Designing a minibinder for a Stentor coeruleus lipid-recognition protein

The binder covers a patch of strands and neighboring loops where exposed aromatic rings lie among acidic and basic side chains. This surface belongs to an MD-2-related lipid-recognition domain-containing protein from Stentor coeruleus. Every structure and outcome here comes from computation, and none is a laboratory measurement.

Target sequence: MKTIILVSILIVFAFAEQNEYGIGQSCDSTTPFVVSNFAVDPFPPTAGVQMNVNMYGTFSKDTYVSDISVRTRLNGGAWSYKYIDVGQTFKYGQVYTFAFPVTAGSTSGLYETQVRLESKEGSPFSCWDFSYHIA

Starting binder, 88 residues in three helices: NEDEDALELFRRFLRILRAILARGEPTEEEVDELEHRFRFRFDVARRRARERGDGESLRELARFHREMTRLFEVAMEVAEAAAAAAAQ

The binder's second helix lies across the target's strands, from Arg71 past Tyr81 and Tyr83 to Asp85, while its first helix meets the target's loop at Lys120 and Glu121. All mutations are in the binder. Each variant is made from and compared with the working design, the best so far, which changes only when a variant improves on it.

1. Does H36Q raise, lower or preserve binding? It lowers predicted binding sharply. The binder's His36, in helix 2, rests against the target's Tyr81, and with glutamine the model cannot place the binder reliably. Glutamine can still form hydrogen bonds, so the missing ring may be what matters.

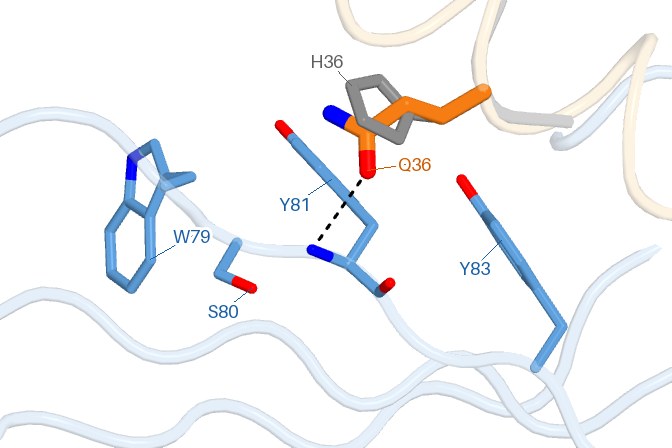
H36Q near the target's Tyr81 and Tyr83, with the old side chain gray, the new one orange and target residues blue. Each close-up shows one of several predicted models, with close polar atoms joined by dashes; only those that persist from model to model count as bonds in the text.

2. Is the V44K variant a stronger binder or a weaker one? Neither; it is predicted to bind about equally. Valine in helix 2 only grazes the target's Asp85, whereas lysine forms a salt bridge with it. The binder's Arg48 loses its own bridge to that aspartate, so the exchange probably cancels out.

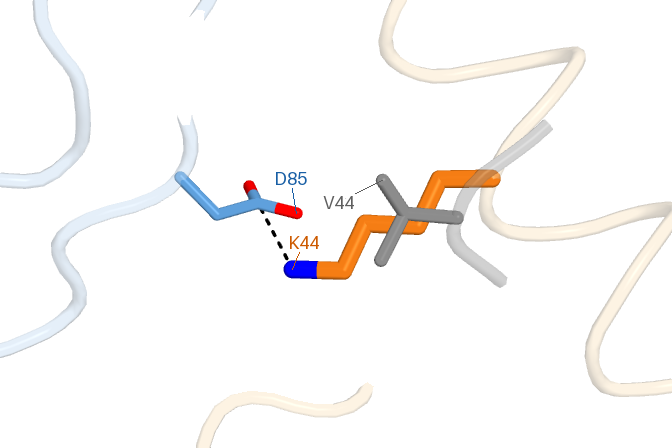
V44K beside the target's Asp85.

3. Does D54N affect binding? It seems to: modelled binding weakens, and the binder's position becomes uncertain. Asp54 sits in a binder loop with no lasting hold on the target, so the contacts offer no explanation.

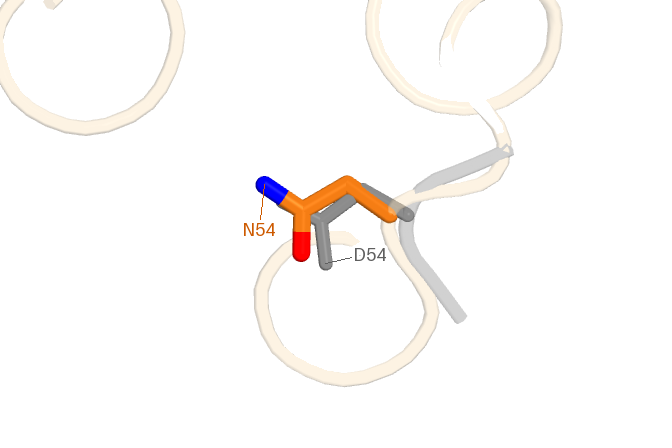
D54N overlaid on the earlier pose, with no target residue nearby.

4. How do E2D, E33Y, R37Q and F40L rate together? Very harmful, the prediction suggests, with no dependable complex. Originally, the binder's Glu2 pairs with the target's Lys120, Glu33 with its Arg71 and Arg116, and Arg37 with its Glu118, while Phe40 covers its Tyr83. The variant shortens one acid and removes two charges and that phenyl ring, so no single cause stands out.

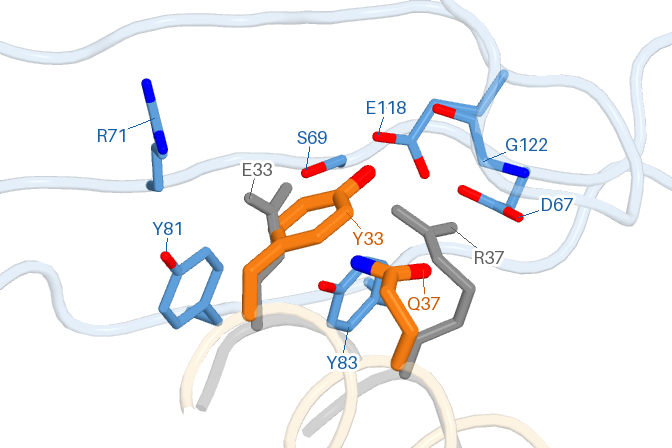
E33Y and R37Q overlaid on the earlier pose, near the target's Arg71, Tyr81 and Glu118.

5. Does a variant with D5E, I16M, R41Q and V44K retain less affinity? No, it is predicted to hold more, and it becomes the working design. Gln41 gives up arginine's salt bridges to the target's Asp67 and Asp85, keeps the hydrogen bond to its Ser66 and adds one to its Lys120 backbone. Lys44 takes over Asp85 from the binder's Arg48.

In helix 1, Glu5 brushes the target's Lys120, and Met16 meets its Glu121 as isoleucine did. The binder's Leu9 now lies against both, and its Arg12 leaves Lys120 and pairs with Glu121. A closer fit to this loop may explain the gain, though no one mutation can claim it.

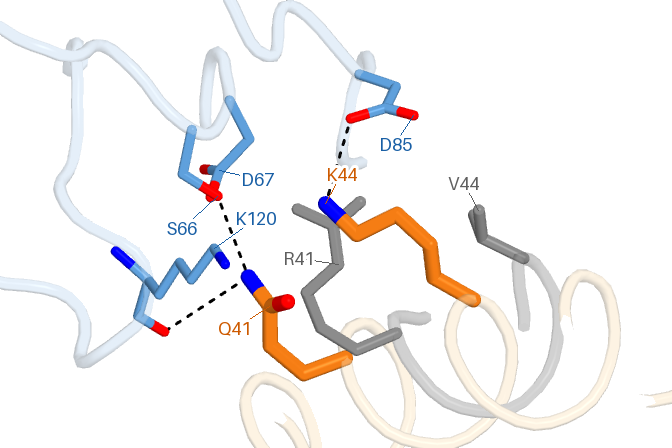
R41Q and V44K with the target's Ser66, Asp67, Asp85 and Lys120.

6. Do E5L, F13Y, E33D and H36E raise, lower or preserve binding? They greatly lower it in the model, leaving no settled pose. The binder's Glu5 and Phe13 only skim the target's loop. Likelier causes are shortening Glu33, which reaches the target's Arg71, and replacing the His36 ring beside its Tyr81.

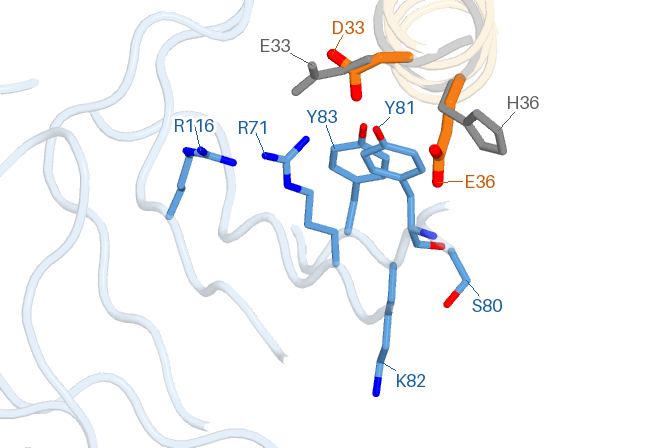
E33D and H36E overlaid on the earlier pose, near the target's Arg71 and Tyr81.

7. Is the R47F variant stronger or weaker? Weaker, by prediction. Arginine in helix 2 lightly touches the target's Asp85, while phenylalanine makes no sustained contact. The binder's Arg12 returns to the target's Lys120, but Leu9 leaves that loop and Gln41 loses its bond to the loop's backbone, suggesting a shift in how the binder sits.

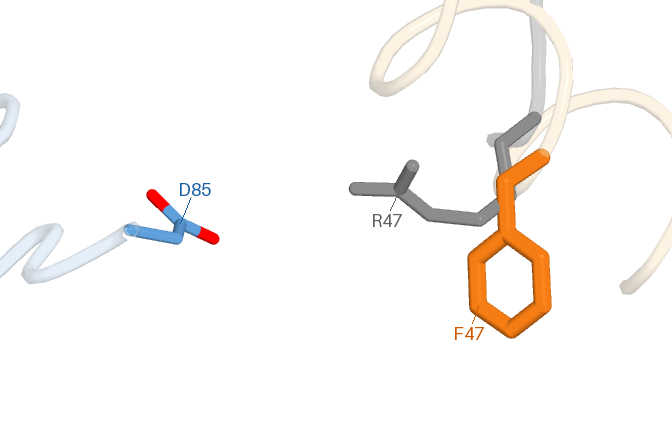
R47F near the target's Asp85.

8. Do R12T, K44L, E60R and A82L affect binding? They seem to: computed binding falls steeply, and no convincing pose emerges. The first two remove charges that pair with the target's Glu121 and Asp85. The others lie in helix 3, off the interface, and their share of the effect is unknown.

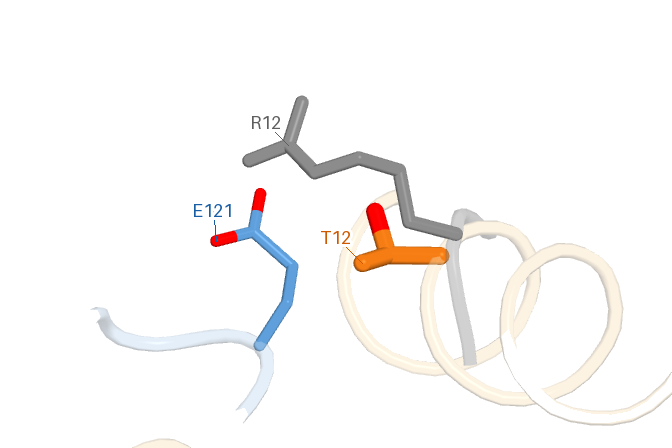
R12T overlaid on the earlier pose, beside the target's Glu121.

9. How does F13V with E29R rate? Most likely very harmful, as the predicted complex loses definition. The binder's Glu29 pairs with the target's Arg71 and leans on its Trp79, so arginine here would face a like charge. Shrinking Phe13 could also loosen the binder's own packing.

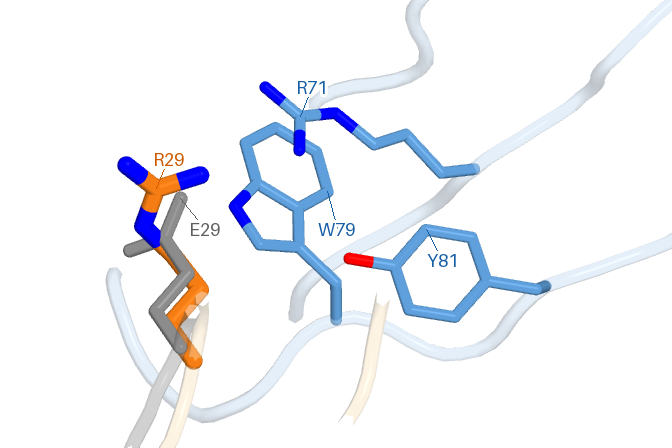
E29R overlaid on the earlier pose, near the target's Arg71, Trp79 and Tyr81.

10. Does a variant with E29D, E33Y, H36F and F40N retain less affinity? Yes, far less is expected, and its placement is unclear. Both binder glutamates facing the target's Arg71 change, as do the rings against its Tyr81 and Tyr83. Phenylalanine keeps a ring at position 36, but cannot be judged amid so many changes.

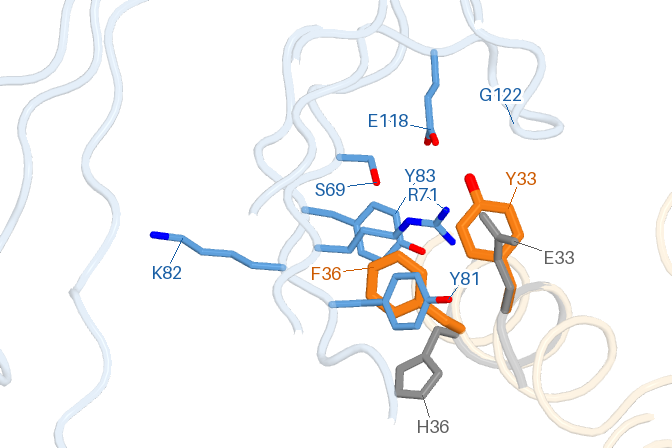
E33Y and H36F overlaid on the earlier pose, near the target's Arg71, Tyr81 and Tyr83.

11. Does F40L alone raise, lower or preserve binding? It lowers modelled binding severely. The binder's Phe40 lies against the target's Asp67 and Tyr83, and leucine yields no reliable arrangement. Since both are hydrophobic, the site probably favors the broad, flat ring.

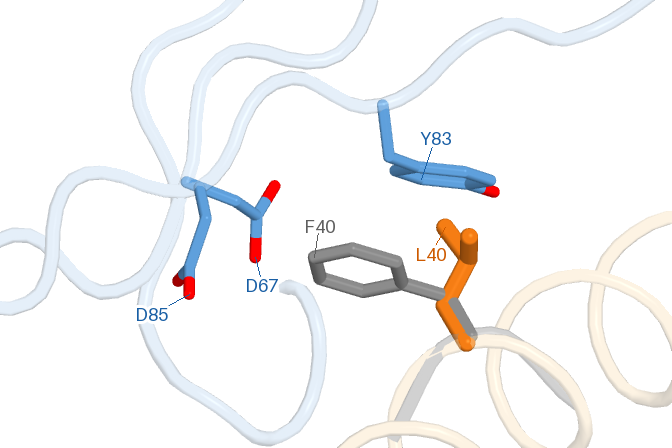
F40L overlaid on the earlier pose, near the target's Asp67, Tyr83 and Asp85.

12. Is the Q41V variant stronger or weaker? Much weaker in the prediction, with an uncertain pose. The binder's Gln41 links the target's Ser66 and Lys120 backbone through hydrogen bonds, which valine's short, nonpolar side chain cannot make.

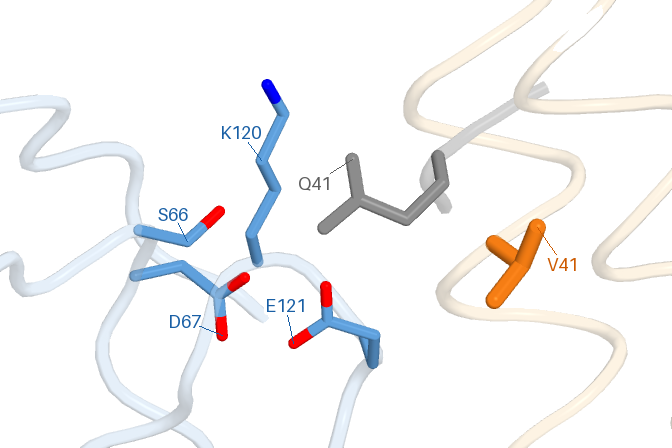
Q41V near the target's Ser66, Asp67 and Lys120.

13. Do E33Y and Q41D affect binding? They seem to: predicted binding drops heavily, and the binder finds no clear seat. Tyrosine removes a charge paired with the target's Arg71. Aspartate is shorter than glutamine and brings an acid near the target's Asp67. Either could be responsible.

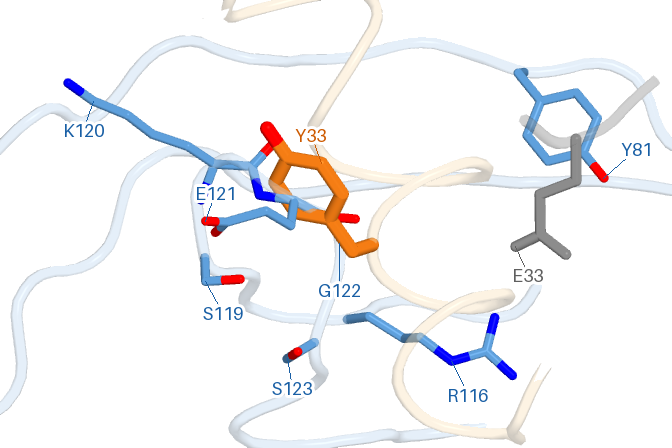
E33Y overlaid on the earlier pose, near the target's Tyr81, Arg116 and Glu121.

14. How does L9E rate? Strongly harmful, according to the model, which gives no trustworthy pose. The binder's Leu9 nestles against the target's Lys120 and Glu121. Glutamate might pair with the lysine, but losing nonpolar contact and approaching another acid plausibly cost more.

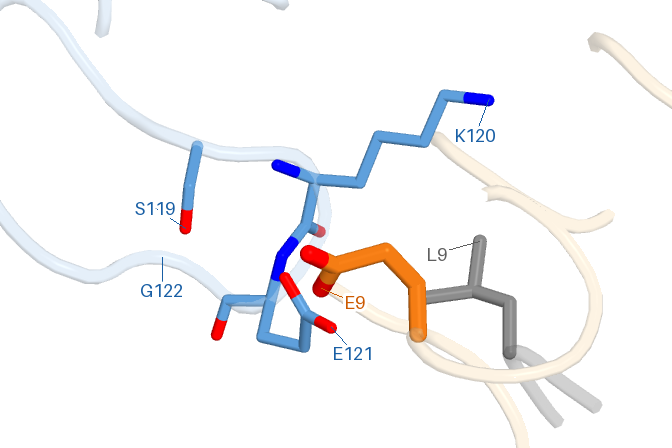
L9E overlaid on the earlier pose, beside the target's Lys120 and Glu121.

15. Does the Q41R variant retain less affinity? Yes, it is predicted to retain far less, with no secure placement. Arginine may fit between the target's Ser66 and Lys120 less well than glutamine. Yet it is tolerated in the starting binder, even alongside Lys44, so the preference apparently depends on the other mutations.

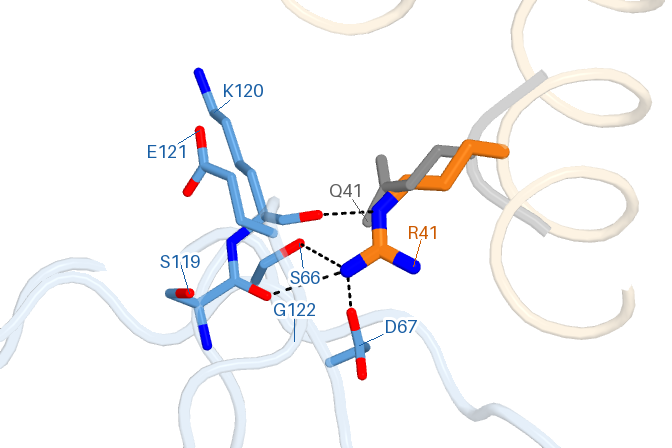
Q41R near the target's Ser66, Asp67 and Lys120.

16. Does D54N, on the current working design, raise, lower or preserve binding? It raises predicted binding and is carried forward. Neither loop residue has steady contact with the target, and the binder's Gln41 even loses its bond to the target's Lys120 backbone. The contacts explain neither the gain nor the contrast with variant 3.

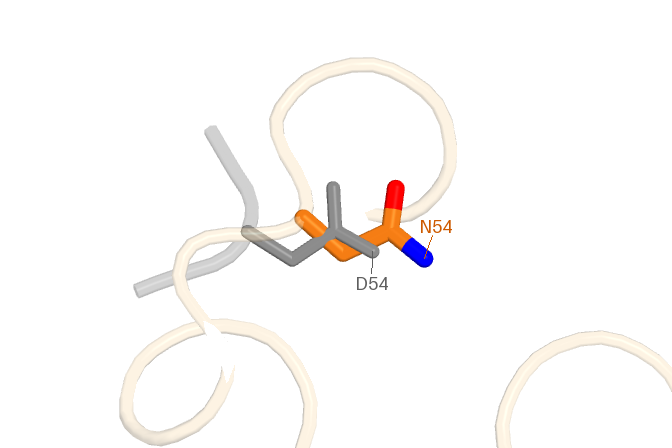
D54N, with no target residue nearby.

17. Is the V78E variant stronger or weaker? Much weaker by computation, with no firm pose. Val78, in the binder's third helix, has no regular contact with the target. A charge there might disturb packing between helices, but the interface does not explain the result.

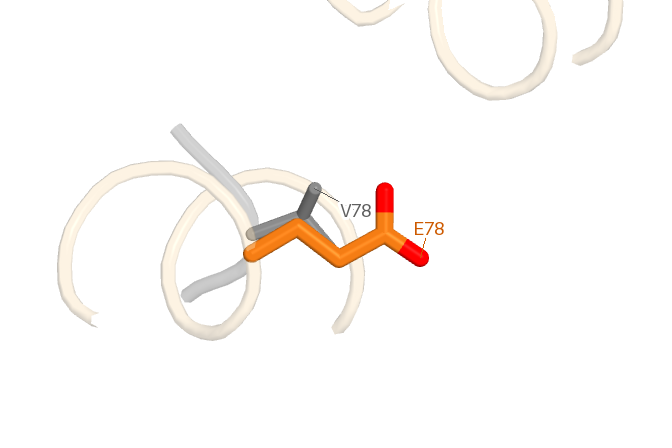
V78E overlaid on the earlier pose, with no target residue nearby.

18. Do R12L and R37K affect binding? They seem to: predicted binding improves, and both join the working design. Leu12 stays against the target's Glu121 without arginine's salt bridge, and the binder's Phe13 settles there too. Lys37 keeps the bridge to the target's Glu118, adds one to its Asp67, bonds to its Ser119 backbone and no longer crowds its positive Arg116. The binder's Gln41 regains its bond to the target's Lys120 backbone. Lysine's slimmer tip may suit this niche, although neither mutation is tested alone.

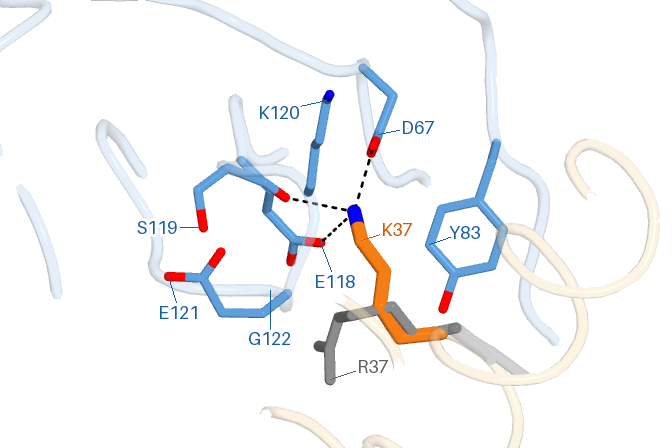
R37K among the target's Asp67, Tyr83, Glu118 and Ser119.

19. How do F13W, E29D, L34I and F40M rate together? Very harmful, most likely, as the modelled pose becomes doubtful. The binder's Phe13 and Leu34, both near the target's Glu121, change shape, the acid facing its Arg71 shortens, and the ring on its Tyr83 disappears. That last loss echoes F40L, but any of the four may contribute.

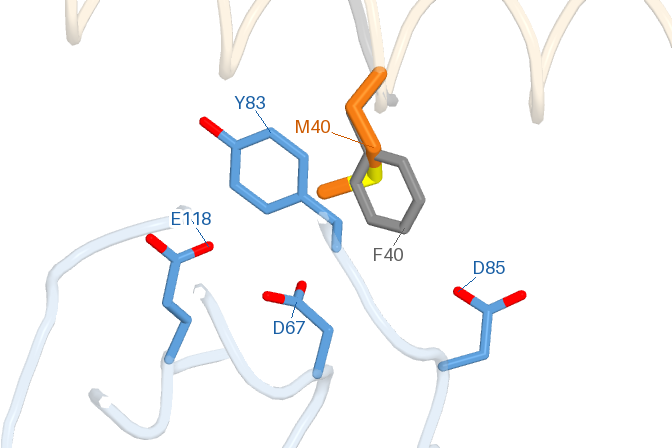
F40M near the target's Asp67, Tyr83 and Asp85.

The best design overall is variant 18, carrying D5E, R12L, I16M, R37K, R41Q, V44K and D54N. It is predicted to bind far better than the starting binder, with a confidently modelled interface.

Final sequence: NEDEEALELFRLFLRMLRAILARGEPTEEEVDELEHKFRFQFDKARRRARERGNGESLRELARFHREMTRLFEVAMEVAEAAAAAAAQ

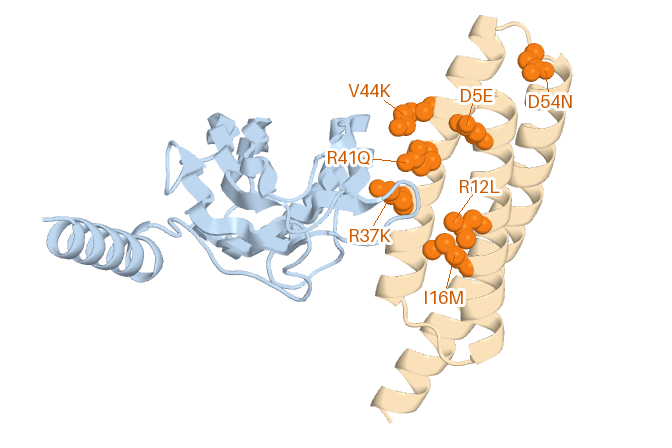
The final complex, with the target pale blue, the binder pale orange and the side chains that differ from the start as orange spheres.

The predictions favor a second helix that matches the target's charges and rings. Binder glutamates at 29 and 33 face the target's Arg71, with Glu33 also reaching its Arg116, while His36 and Phe40 lie on its Tyr81 and Tyr83. Lys37 bridges the target's Asp67 and Glu118, Gln41 links its Ser66 to its Lys120 backbone, and Lys44 pairs with its Asp85. On the first helix, nonpolar side chains at 9, 12, 13 and 16 cover the target's loop around Glu121.

Single mutations argue against glutamine at binder position 36, leucine at 40, valine or a restored arginine at 41, phenylalanine at 47, and glutamate at 9 or 78. Changing the glutamates at 29 and 33 also looks unfavorable, though that evidence comes only from combined mutations.